An arginine stands beside a stretch of isoleucines and leucines on the helical surface of this target, a tetratricopeptide repeat-containing protein from unclassified Atribacterota. Its long side chain offers a partner both a charge to pair with and a stem to lean against. The binder was a 64-residue helical minibinder.

Target sequence: MGTLYNELGKHDEALKCQEEALEISKKFKDEQAMANGLTNIGIIYTDSGKPEEALKLFQEALEINKKNKYQEGIANVFNNIGLAHSKLRETDQALNYYEKALKINKKIGYKEGVATNLGNIGLIYITLGKSEEALKYYQEALEVFIHMNAEPRIEILLKLIKIIEEEKKEK

Starting binder: DLIEKLEKALKSGSPSPRDLIEIAAAVIPYFQQRFGGADPKTKEKYEKKFNKAADRILRIIEKR

Modelled complex:
Amino acid sequence: MGTLYNELGKHDEALKCQEEALEISKKFKDEQAMANGLTNIGIIYTDSGKPEEALKLFQEALEINKKNKYQEGIANVFNNIGLAHSKLRETDQALNYYEKALKINKKIGYKEGVATNLGNIGLIYITLGKSEEALKYYQEALEVFIHMNAEPRIEILLKLIKIIEEEKKEK
Amino acid sequence: DLIEKLEKALKSGSPSPRDLIEIAAAVIPYFQQRFGGADPKTKEKYEKKFNKAADRILRIIEKR
Repeated sequence: MGTLYNELGKHDEALKCQEEALEISKKFKDEQAMANGLTNIGIIYTDSGKPEEALKLFQEALEINKKNKYQEGIANVFNNIGLAHSKLRETDQALNYYEKALKINKKIGYKEGVATNLGNIGLIYITLGKSEEALKYYQEALEVFIHMNAEPRIEILLKLIKIIEEEKKEK
Repeated sequence: DLIEKLEKALKSGSPSPRDLIEIAAAVIPYFQQRFGGADPKTKEKYEKKFNKAADRILRIIEKR
């Protein structure tokens, strides 16, 4: 309880730590670390109810990653832009950015990223009450995790699919 | 908020199917989004945290 709670919910402490890391990366002109730091701070803003502020940081990180042609970083930022739009209840925008991330991750063969993007798209459809659409994305994500031999993720996803199927039958 | 939902599920002992769906659906991307661009040591640290969170979620689901 305490350890999980501390890691998942200490926004102020996490923010201070990430801001210090970003200042170090700027001092040494480490552009990859700078983009990662901006992204991490943006994630904290998204989680703490400041998605508009997060989008500004993600745009800055996106520009750095595009300049450096860091495809995995571009996909990660697109995914986080999608999450920020989801927090703003801008569902079409969220799906658009998740799909942009998915396309890149498939192209570069980043299976963890593919599965993450599919899971986020599935979550959007769950939120919309569209269980059949969500199941399609979760089944594809399951196939990816099976190929990765990612046991805890396989187990969670199987349970999720089962619960969704049970809920669908009651409609 | 994932933390609040997880705490509520742990305290209640019988979370709703909707709550279970939202928690299970969110946990994977929550940790993986925070790993993006991270160095190997940071990724390993978050993977251990993910495994602990996953184990707790699976126990909640098994108890219903």

All structures here were predicted, and every effect on binding was inferred from the computed interface rather than measured.

That arginine, the target's Arg153, began in a salt bridge with the binder's Glu47. The binder's second helix lay across the target's Ile126, Phe145, Ile156, Leu160 and Ile163, with the third helix alongside. Each candidate was made from, and compared with, the best design so far, called the reference.

## Candidate 1: L58H

L58H, in the third helix, left predicted affinity essentially unchanged, and the starting design remained the reference. Histidine kept the leucine's contacts with the target's Glu155 and Ile156 and added a hydrogen bond to Lys159. The extra polar contact may simply have offset the loss of hydrophobic character.

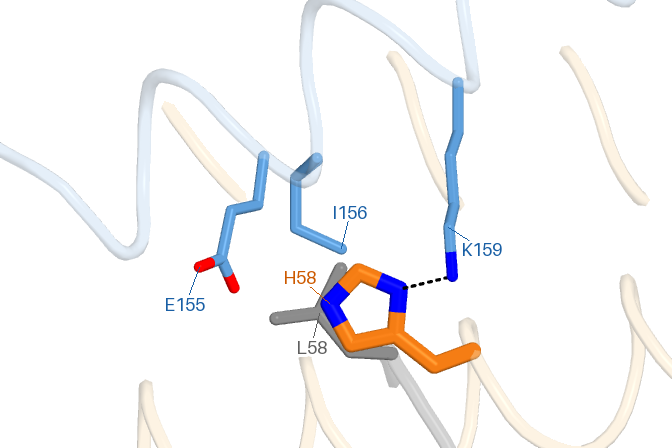
L58H beside the target's Glu155, Ile156 and Lys159, with the old side chain gray, the new one orange and target residues blue. Each close-up shows one of several predicted models, with close polar atoms joined by dashes; the text goes by what most predictions agree on, which may be fewer bonds.

## Candidate 2: E7F and E47L

E7F with E47L was expected to reduce affinity sharply, and the pair was dropped. No reliable pose emerged. The binder's Glu7, in the first helix, had made no lasting target contact, whereas Glu47 had paired with the target's Arg153. Losing that salt bridge is the likelier cause, though neither change was tested alone.

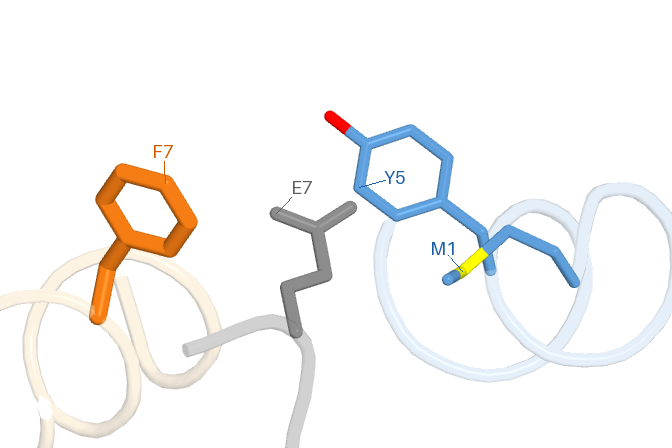
E7F overlaid on the reference pose, with the target's Met1 and Tyr5.

## Candidate 3: A24L and Q33N

With A24L and Q33N, both in the second helix, the modelled interface improved, and this became the reference. Alanine had reached only the target's Leu160, while leucine also met Ile156 and Lys159. Glutamine had brushed several residues, but the shorter asparagine hydrogen-bonded to the target's Asn79 and Asn120 and rested against Leu83. Fuller hydrophobic packing and a better-placed amide are both plausible gains, but they came together, along with a shift in pose, so the credit cannot be divided.

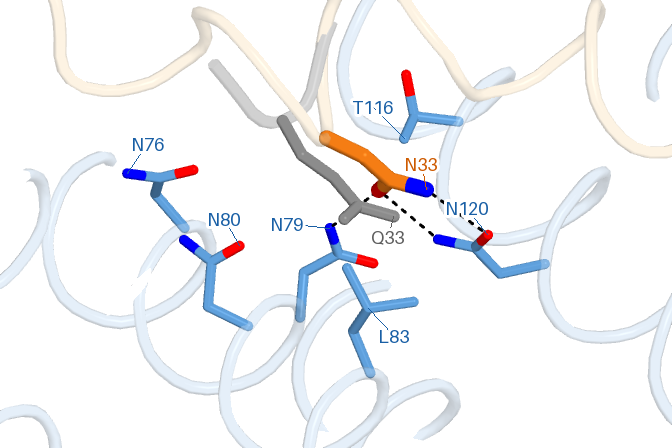
Q33N among the target's Asn76, Asn79, Asn80, Leu83, Thr116 and Asn120.

## Candidate 4: N51E

N51E, in the third helix, was computed to be neutral and was not kept. Both side chains lay against the target's Pro152. Proline offers a carboxylate nothing to pair with, so the new charge probably had little to do.

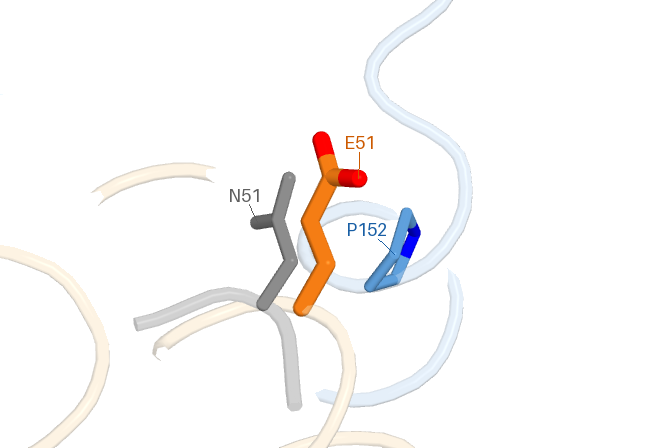
N51E next to the target's Pro152.

## Candidate 5: L24Y

Predicted affinity was lower with L24Y, so leucine stayed. Tyrosine kept the contacts with the target's Ile156, Lys159 and Leu160 and extended to Ile163, but the binder's Ile28 lost touch with Ile156. The rigid ring may have fitted this aliphatic patch less comfortably, despite its longer reach.

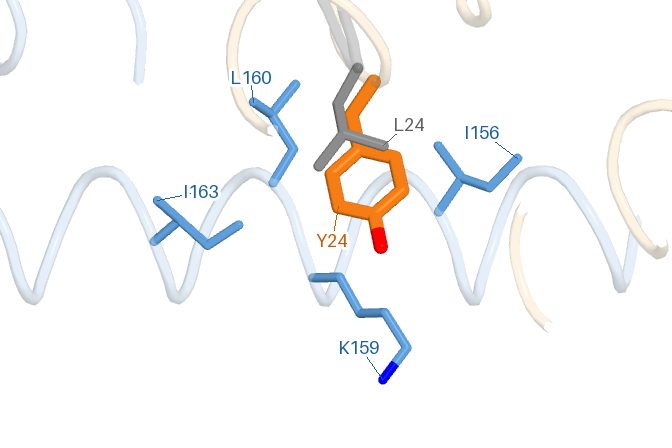
L24Y against the target's Ile156, Lys159, Leu160 and Ile163.

## Candidate 6: R34A

R34A, late in the second helix, made no appreciable difference to the modelled interface, and the reference stood. Arginine had formed salt bridges with the target's Glu7 and Asp47, whereas alanine only grazed Thr3 and Glu7. Those ion pairs apparently contributed little, or new contacts from the binder's Asp1 and Phe35 to the target's Glu7 compensated.

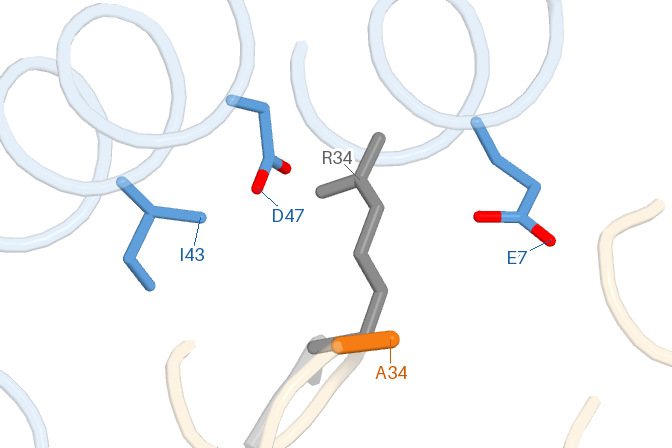
R34A near the target's Glu7, Ile43 and Asp47.

## Candidate 7: D1Q and L24Y

The combination of D1Q and L24Y was computed to be unfavorable and was set aside. The binder's first residue had no persistent target contact in either form, and tyrosine met the same Ile156, Lys159 and Leu160 as leucine had. The contacts do not explain the loss, but it agrees with the result for L24Y alone.

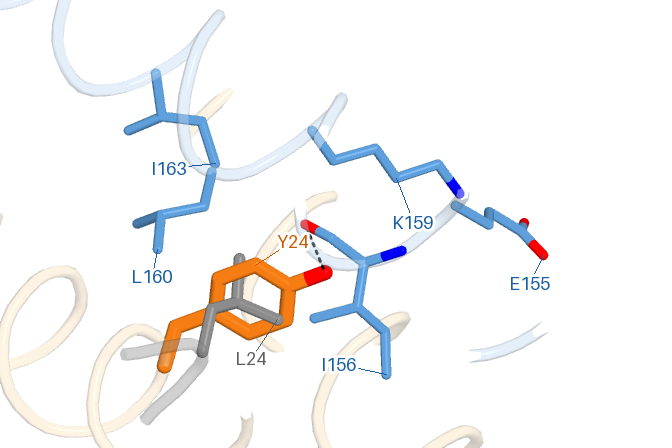
L24Y with the target's Glu155, Ile156, Lys159, Leu160 and Ile163.

## Candidate 8: F31M

After F31M, in the second helix, predicted affinity was about the same, and phenylalanine was retained. The ring had only skimmed the target's Glu112, and methionine skimmed Glu112 and Arg153. So marginal a position probably could not discriminate between these hydrophobic side chains.

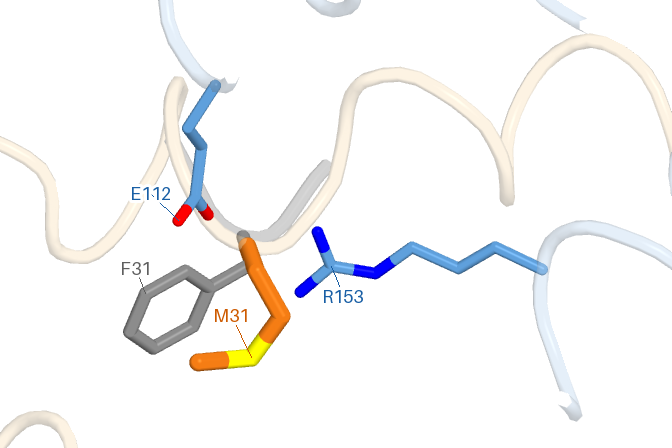
F31M near the target's Glu112 and Arg153.

## Candidate 9: L10W and Q32W

The modelled interface deteriorated with L10W and Q32W, and neither was carried forward. Position 10, in the first helix, stayed clear of the target. The binder's Gln32 had hydrogen-bonded to the target's Tyr110 and touched Thr116; tryptophan instead bonded to Glu112 and lay against Thr116 and Arg153. The indole may have been too bulky for these polar surroundings, or Trp10 may have disturbed the binder's own fold.

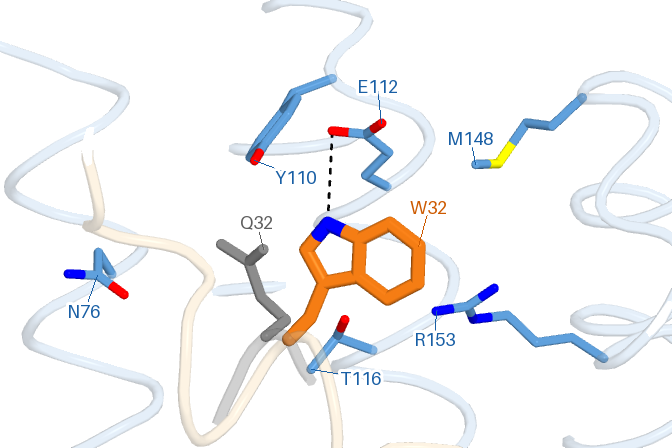
Q32W among the target's Asn76, Tyr110, Glu112, Thr116, Met148 and Arg153.

## Candidate 10: I28Q and P29L

I28Q and P29L, adjacent in the second helix, were together expected to reduce affinity and were discarded. Glutamine still met the target's Phe145 and Ile156 but lost the isoleucine's contact with Leu157. Leucine kept the proline's contacts with Gly119 and Asn120 and traded Thr116 for Leu123. The binder's Ala25 and Val27 also came away from the target. An amide on this hydrophobic surface was probably costly, although replacing proline could have altered the helix as well.

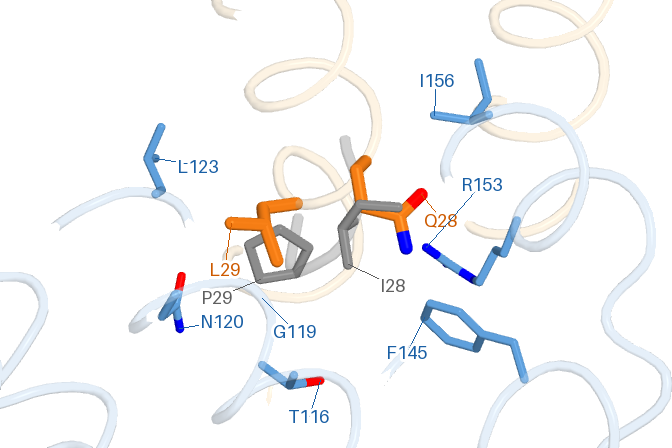
I28Q and P29L with the target's Thr116, Gly119, Asn120, Leu123, Phe145, Arg153 and Ile156.

## Candidate 11: V27L and L58Y

For V27L with L58Y, predicted affinity was lower, and the reference was unchanged. The pose shifted, and Leu27 lost the contact valine had made with the target's Ile156. Tyr58 left Glu155 and Ile156 for Lys159, Lys162 and Ile163, hydrogen-bonding to Lys162. Meanwhile the binder's Ile21 lost Leu160 and Ile164, suggesting that the larger side chains had eased the second helix off its hydrophobic seat.

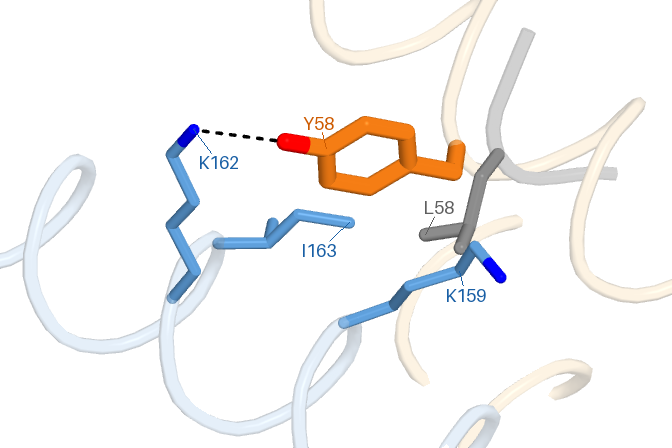
L58Y with the target's Lys159, Lys162 and Ile163, the old binder superposed on the new pose.

## Candidate 12: K8D and F35Y

K8D together with F35Y was expected to enhance affinity, and both entered the reference. The contacts offer no explanation. Position 8, in the first helix, made no lasting target contact before or after. At the end of the second helix, Phe35 had grazed the target's Glu7, and tyrosine found no regular partner. An indirect effect of charge or binder conformation is possible.

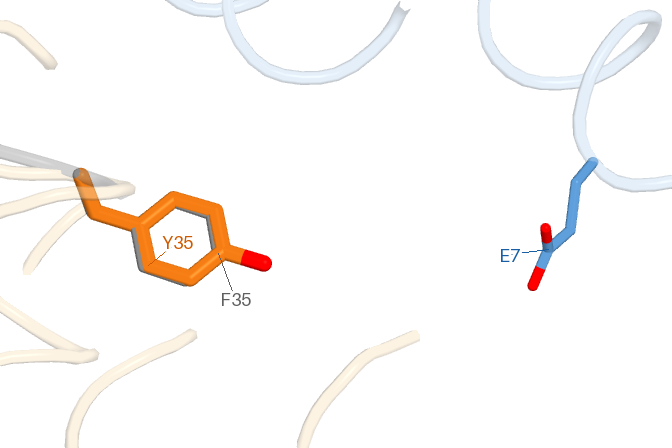
F35Y and the target's Glu7.

## Candidate 13: L24D and D55E

L24D with D55E was computed to be strongly unfavorable and went no further. The complex could not be modelled with confidence. The binder's Leu24 had sat against the target's Ile156, Lys159 and Leu160, and Asp55, in the third helix, against Pro152. D55E only lengthens an acid, so the more probable culprit was the carboxylate placed on the hydrophobic patch, where shedding water is expensive.

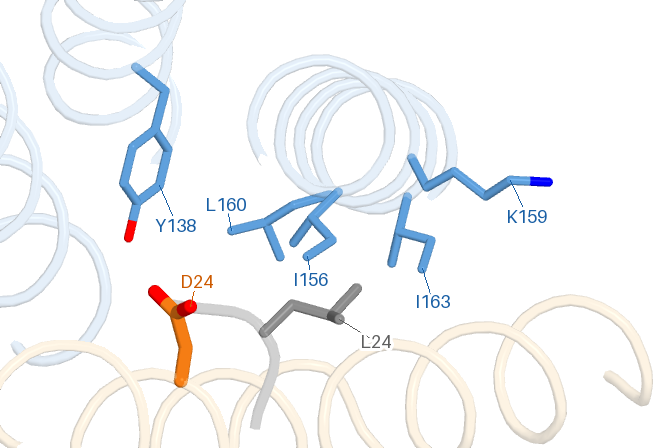
L24D with the target's Tyr138, Ile156, Lys159, Leu160 and Ile163.

## Candidate 14: L20V and L24M

With L20V and L24M, the modelled interface deteriorated, so both leucines remained. The shorter valine, early in the second helix, nearly lost the target's Ile163. Methionine reached that residue and kept Ile156, Lys159 and Leu160, yet the binder's Ala25 and Val27 lost their contacts with Leu160 and Ile156, respectively. Hydrophobicity alone seemed insufficient here, and shape probably mattered too.

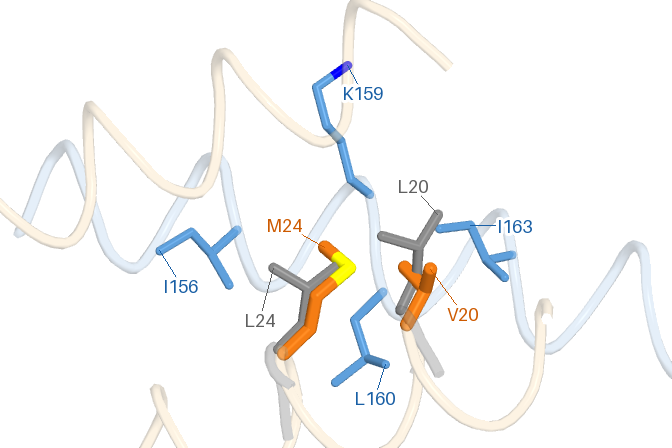
L24M and L20V against the target's Ile156, Lys159, Leu160 and Ile163.

## Candidate 15: I21L and N33V

I21L and N33V together gave lower predicted affinity and were not adopted. Leu21 preserved the isoleucine's contacts with the target's Ile126, Leu160, Ile163 and Ile164, losing only Glu167. Val33 gave up the hydrogen bonds to Asn79 and Asn120 and the contact with Leu83, and merely brushed Asn76. Losing the amide looks the greater cost, and new backbone hydrogen bonds involving the binder's Arg34 did not rescue the pair.

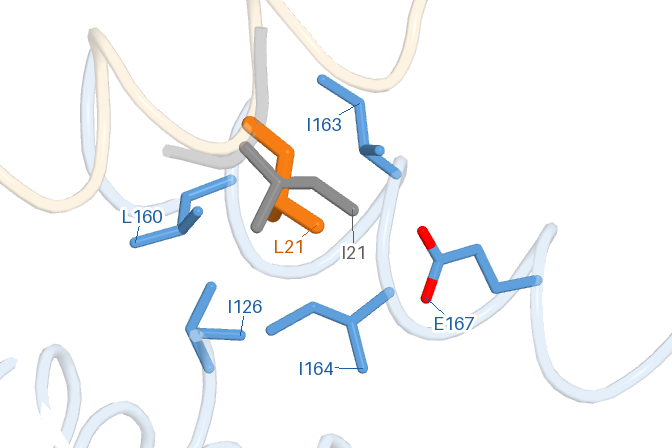
I21L among the target's Ile126, Leu160, Ile163, Ile164 and Glu167.

## Candidate 16: G36I

G36I, in the loop after the second helix, was computed to be favorable and became part of the reference. Glycine had scarcely reached the target's Asn76, whereas isoleucine settled against Glu112 and Thr116. Elsewhere, the binder's Ala25 gained Ile126, Ile28 gained Arg153, and Pro29 exchanged Thr116 and Asn120 for Leu123, while Gln32 lost its bond to Tyr110. The branched side chain probably covered unused surface and may also have stiffened the loop.

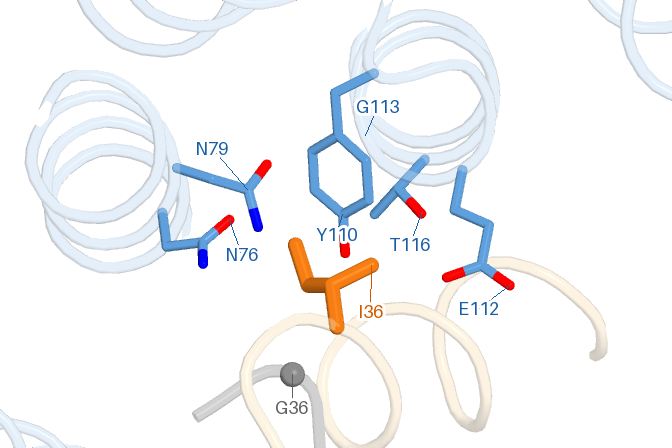
G36I with the target's Asn76, Asn79, Tyr110, Glu112, Gly113 and Thr116.

## Candidate 17: I28F and N51E

Combining I28F and N51E was expected to reduce affinity, and the reference held. Phenylalanine kept the target's Phe145 and Arg153 and gained Gly119, but lost Ile156 and Leu157. The binder's Phe50 also lost Ile156. Position 51 stayed at the fringe of Pro152, and N51E had been neutral on an earlier reference, which points to a poorly fitting ring at position 28.

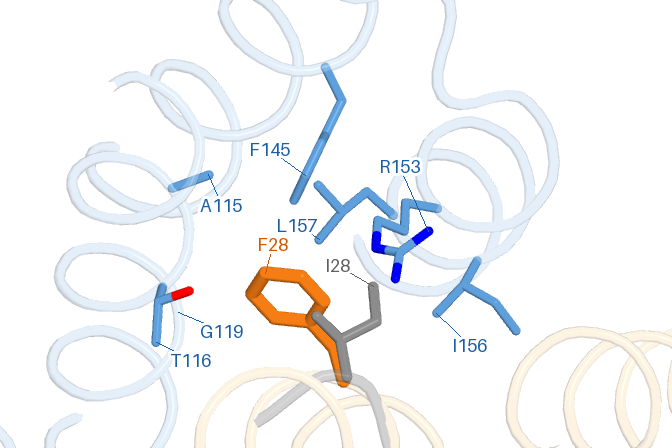
I28F among the target's Ala115, Thr116, Gly119, Phe145, Arg153, Ile156 and Leu157.

## Candidate 18: Q32H and A54L

Q32H with A54L was computed to be unfavorable, and neither was kept. Histidine preserved the glutamine's hydrogen bonds to the target's Thr116 and Arg153 and also leaned on Phe145. In the third helix, leucine pressed against Pro152, Arg153 and Ile156, where alanine had made only glancing contact. However, the binder's Val27 lost Ile156, Ile36 lost Glu112 and Phe50 lost Pro152, so the added bulk may have displaced useful packing.

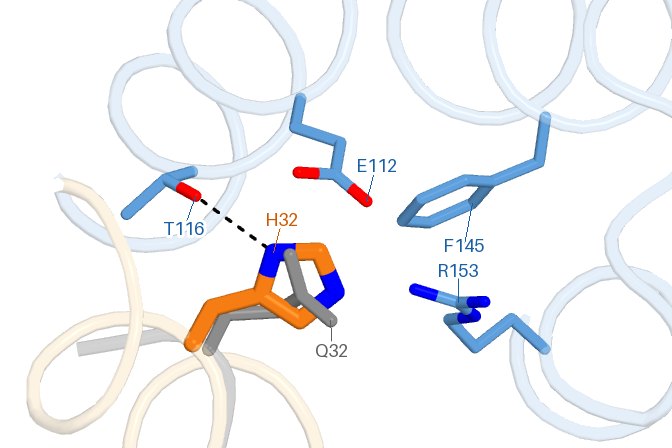
Q32H with the target's Glu112, Thr116, Phe145 and Arg153.

## What the target wants

The best design was candidate 16, carrying K8D, A24L, Q33N, F35Y and G36I. Its interface was modelled with confidence, and its predicted affinity was far higher than that of the starting design.

Final binder: DLIEKLEDALKSGSPSPRDLIEILAAVIPYFQNRYIGADPKTKEKYEKKFNKAADRILRIIEKR

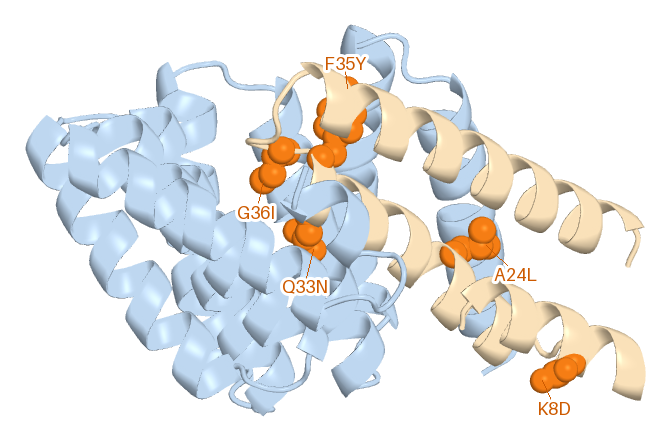
The whole final complex, with the target pale blue, the binder pale orange and the side chains that differ from the start as orange spheres.

The predictions favor an aliphatic face on the second helix, with the binder's Leu20, Ile21, Leu24, Ala25, Val27 and Ile28 covering the target's surface from Ile126 and Phe145 through Ile156, Leu160 and Ile163. Leucine at 24 and isoleucine at 28 featured in the best design, with Phe50 and Leu58 supporting them from the third helix.

Beside that patch, the models favor asparagine at binder position 33 for the target's Asn79 and Asn120, glutamine at 32 for Thr116 and Arg153, and an acid at 47 for Arg153, though each was examined only in paired changes. The clearest individual gain was isoleucine at 36, over Glu112 and Thr116. Positions 31, 34, 51 and 58 each tolerated a substitution.

The predictions argue against charged or polar groups on the hydrophobic patch, aromatic rings at 24 or 28, and removing the partner of Arg153. Extra bulk tended to disappoint when it cost neighboring residues their contacts.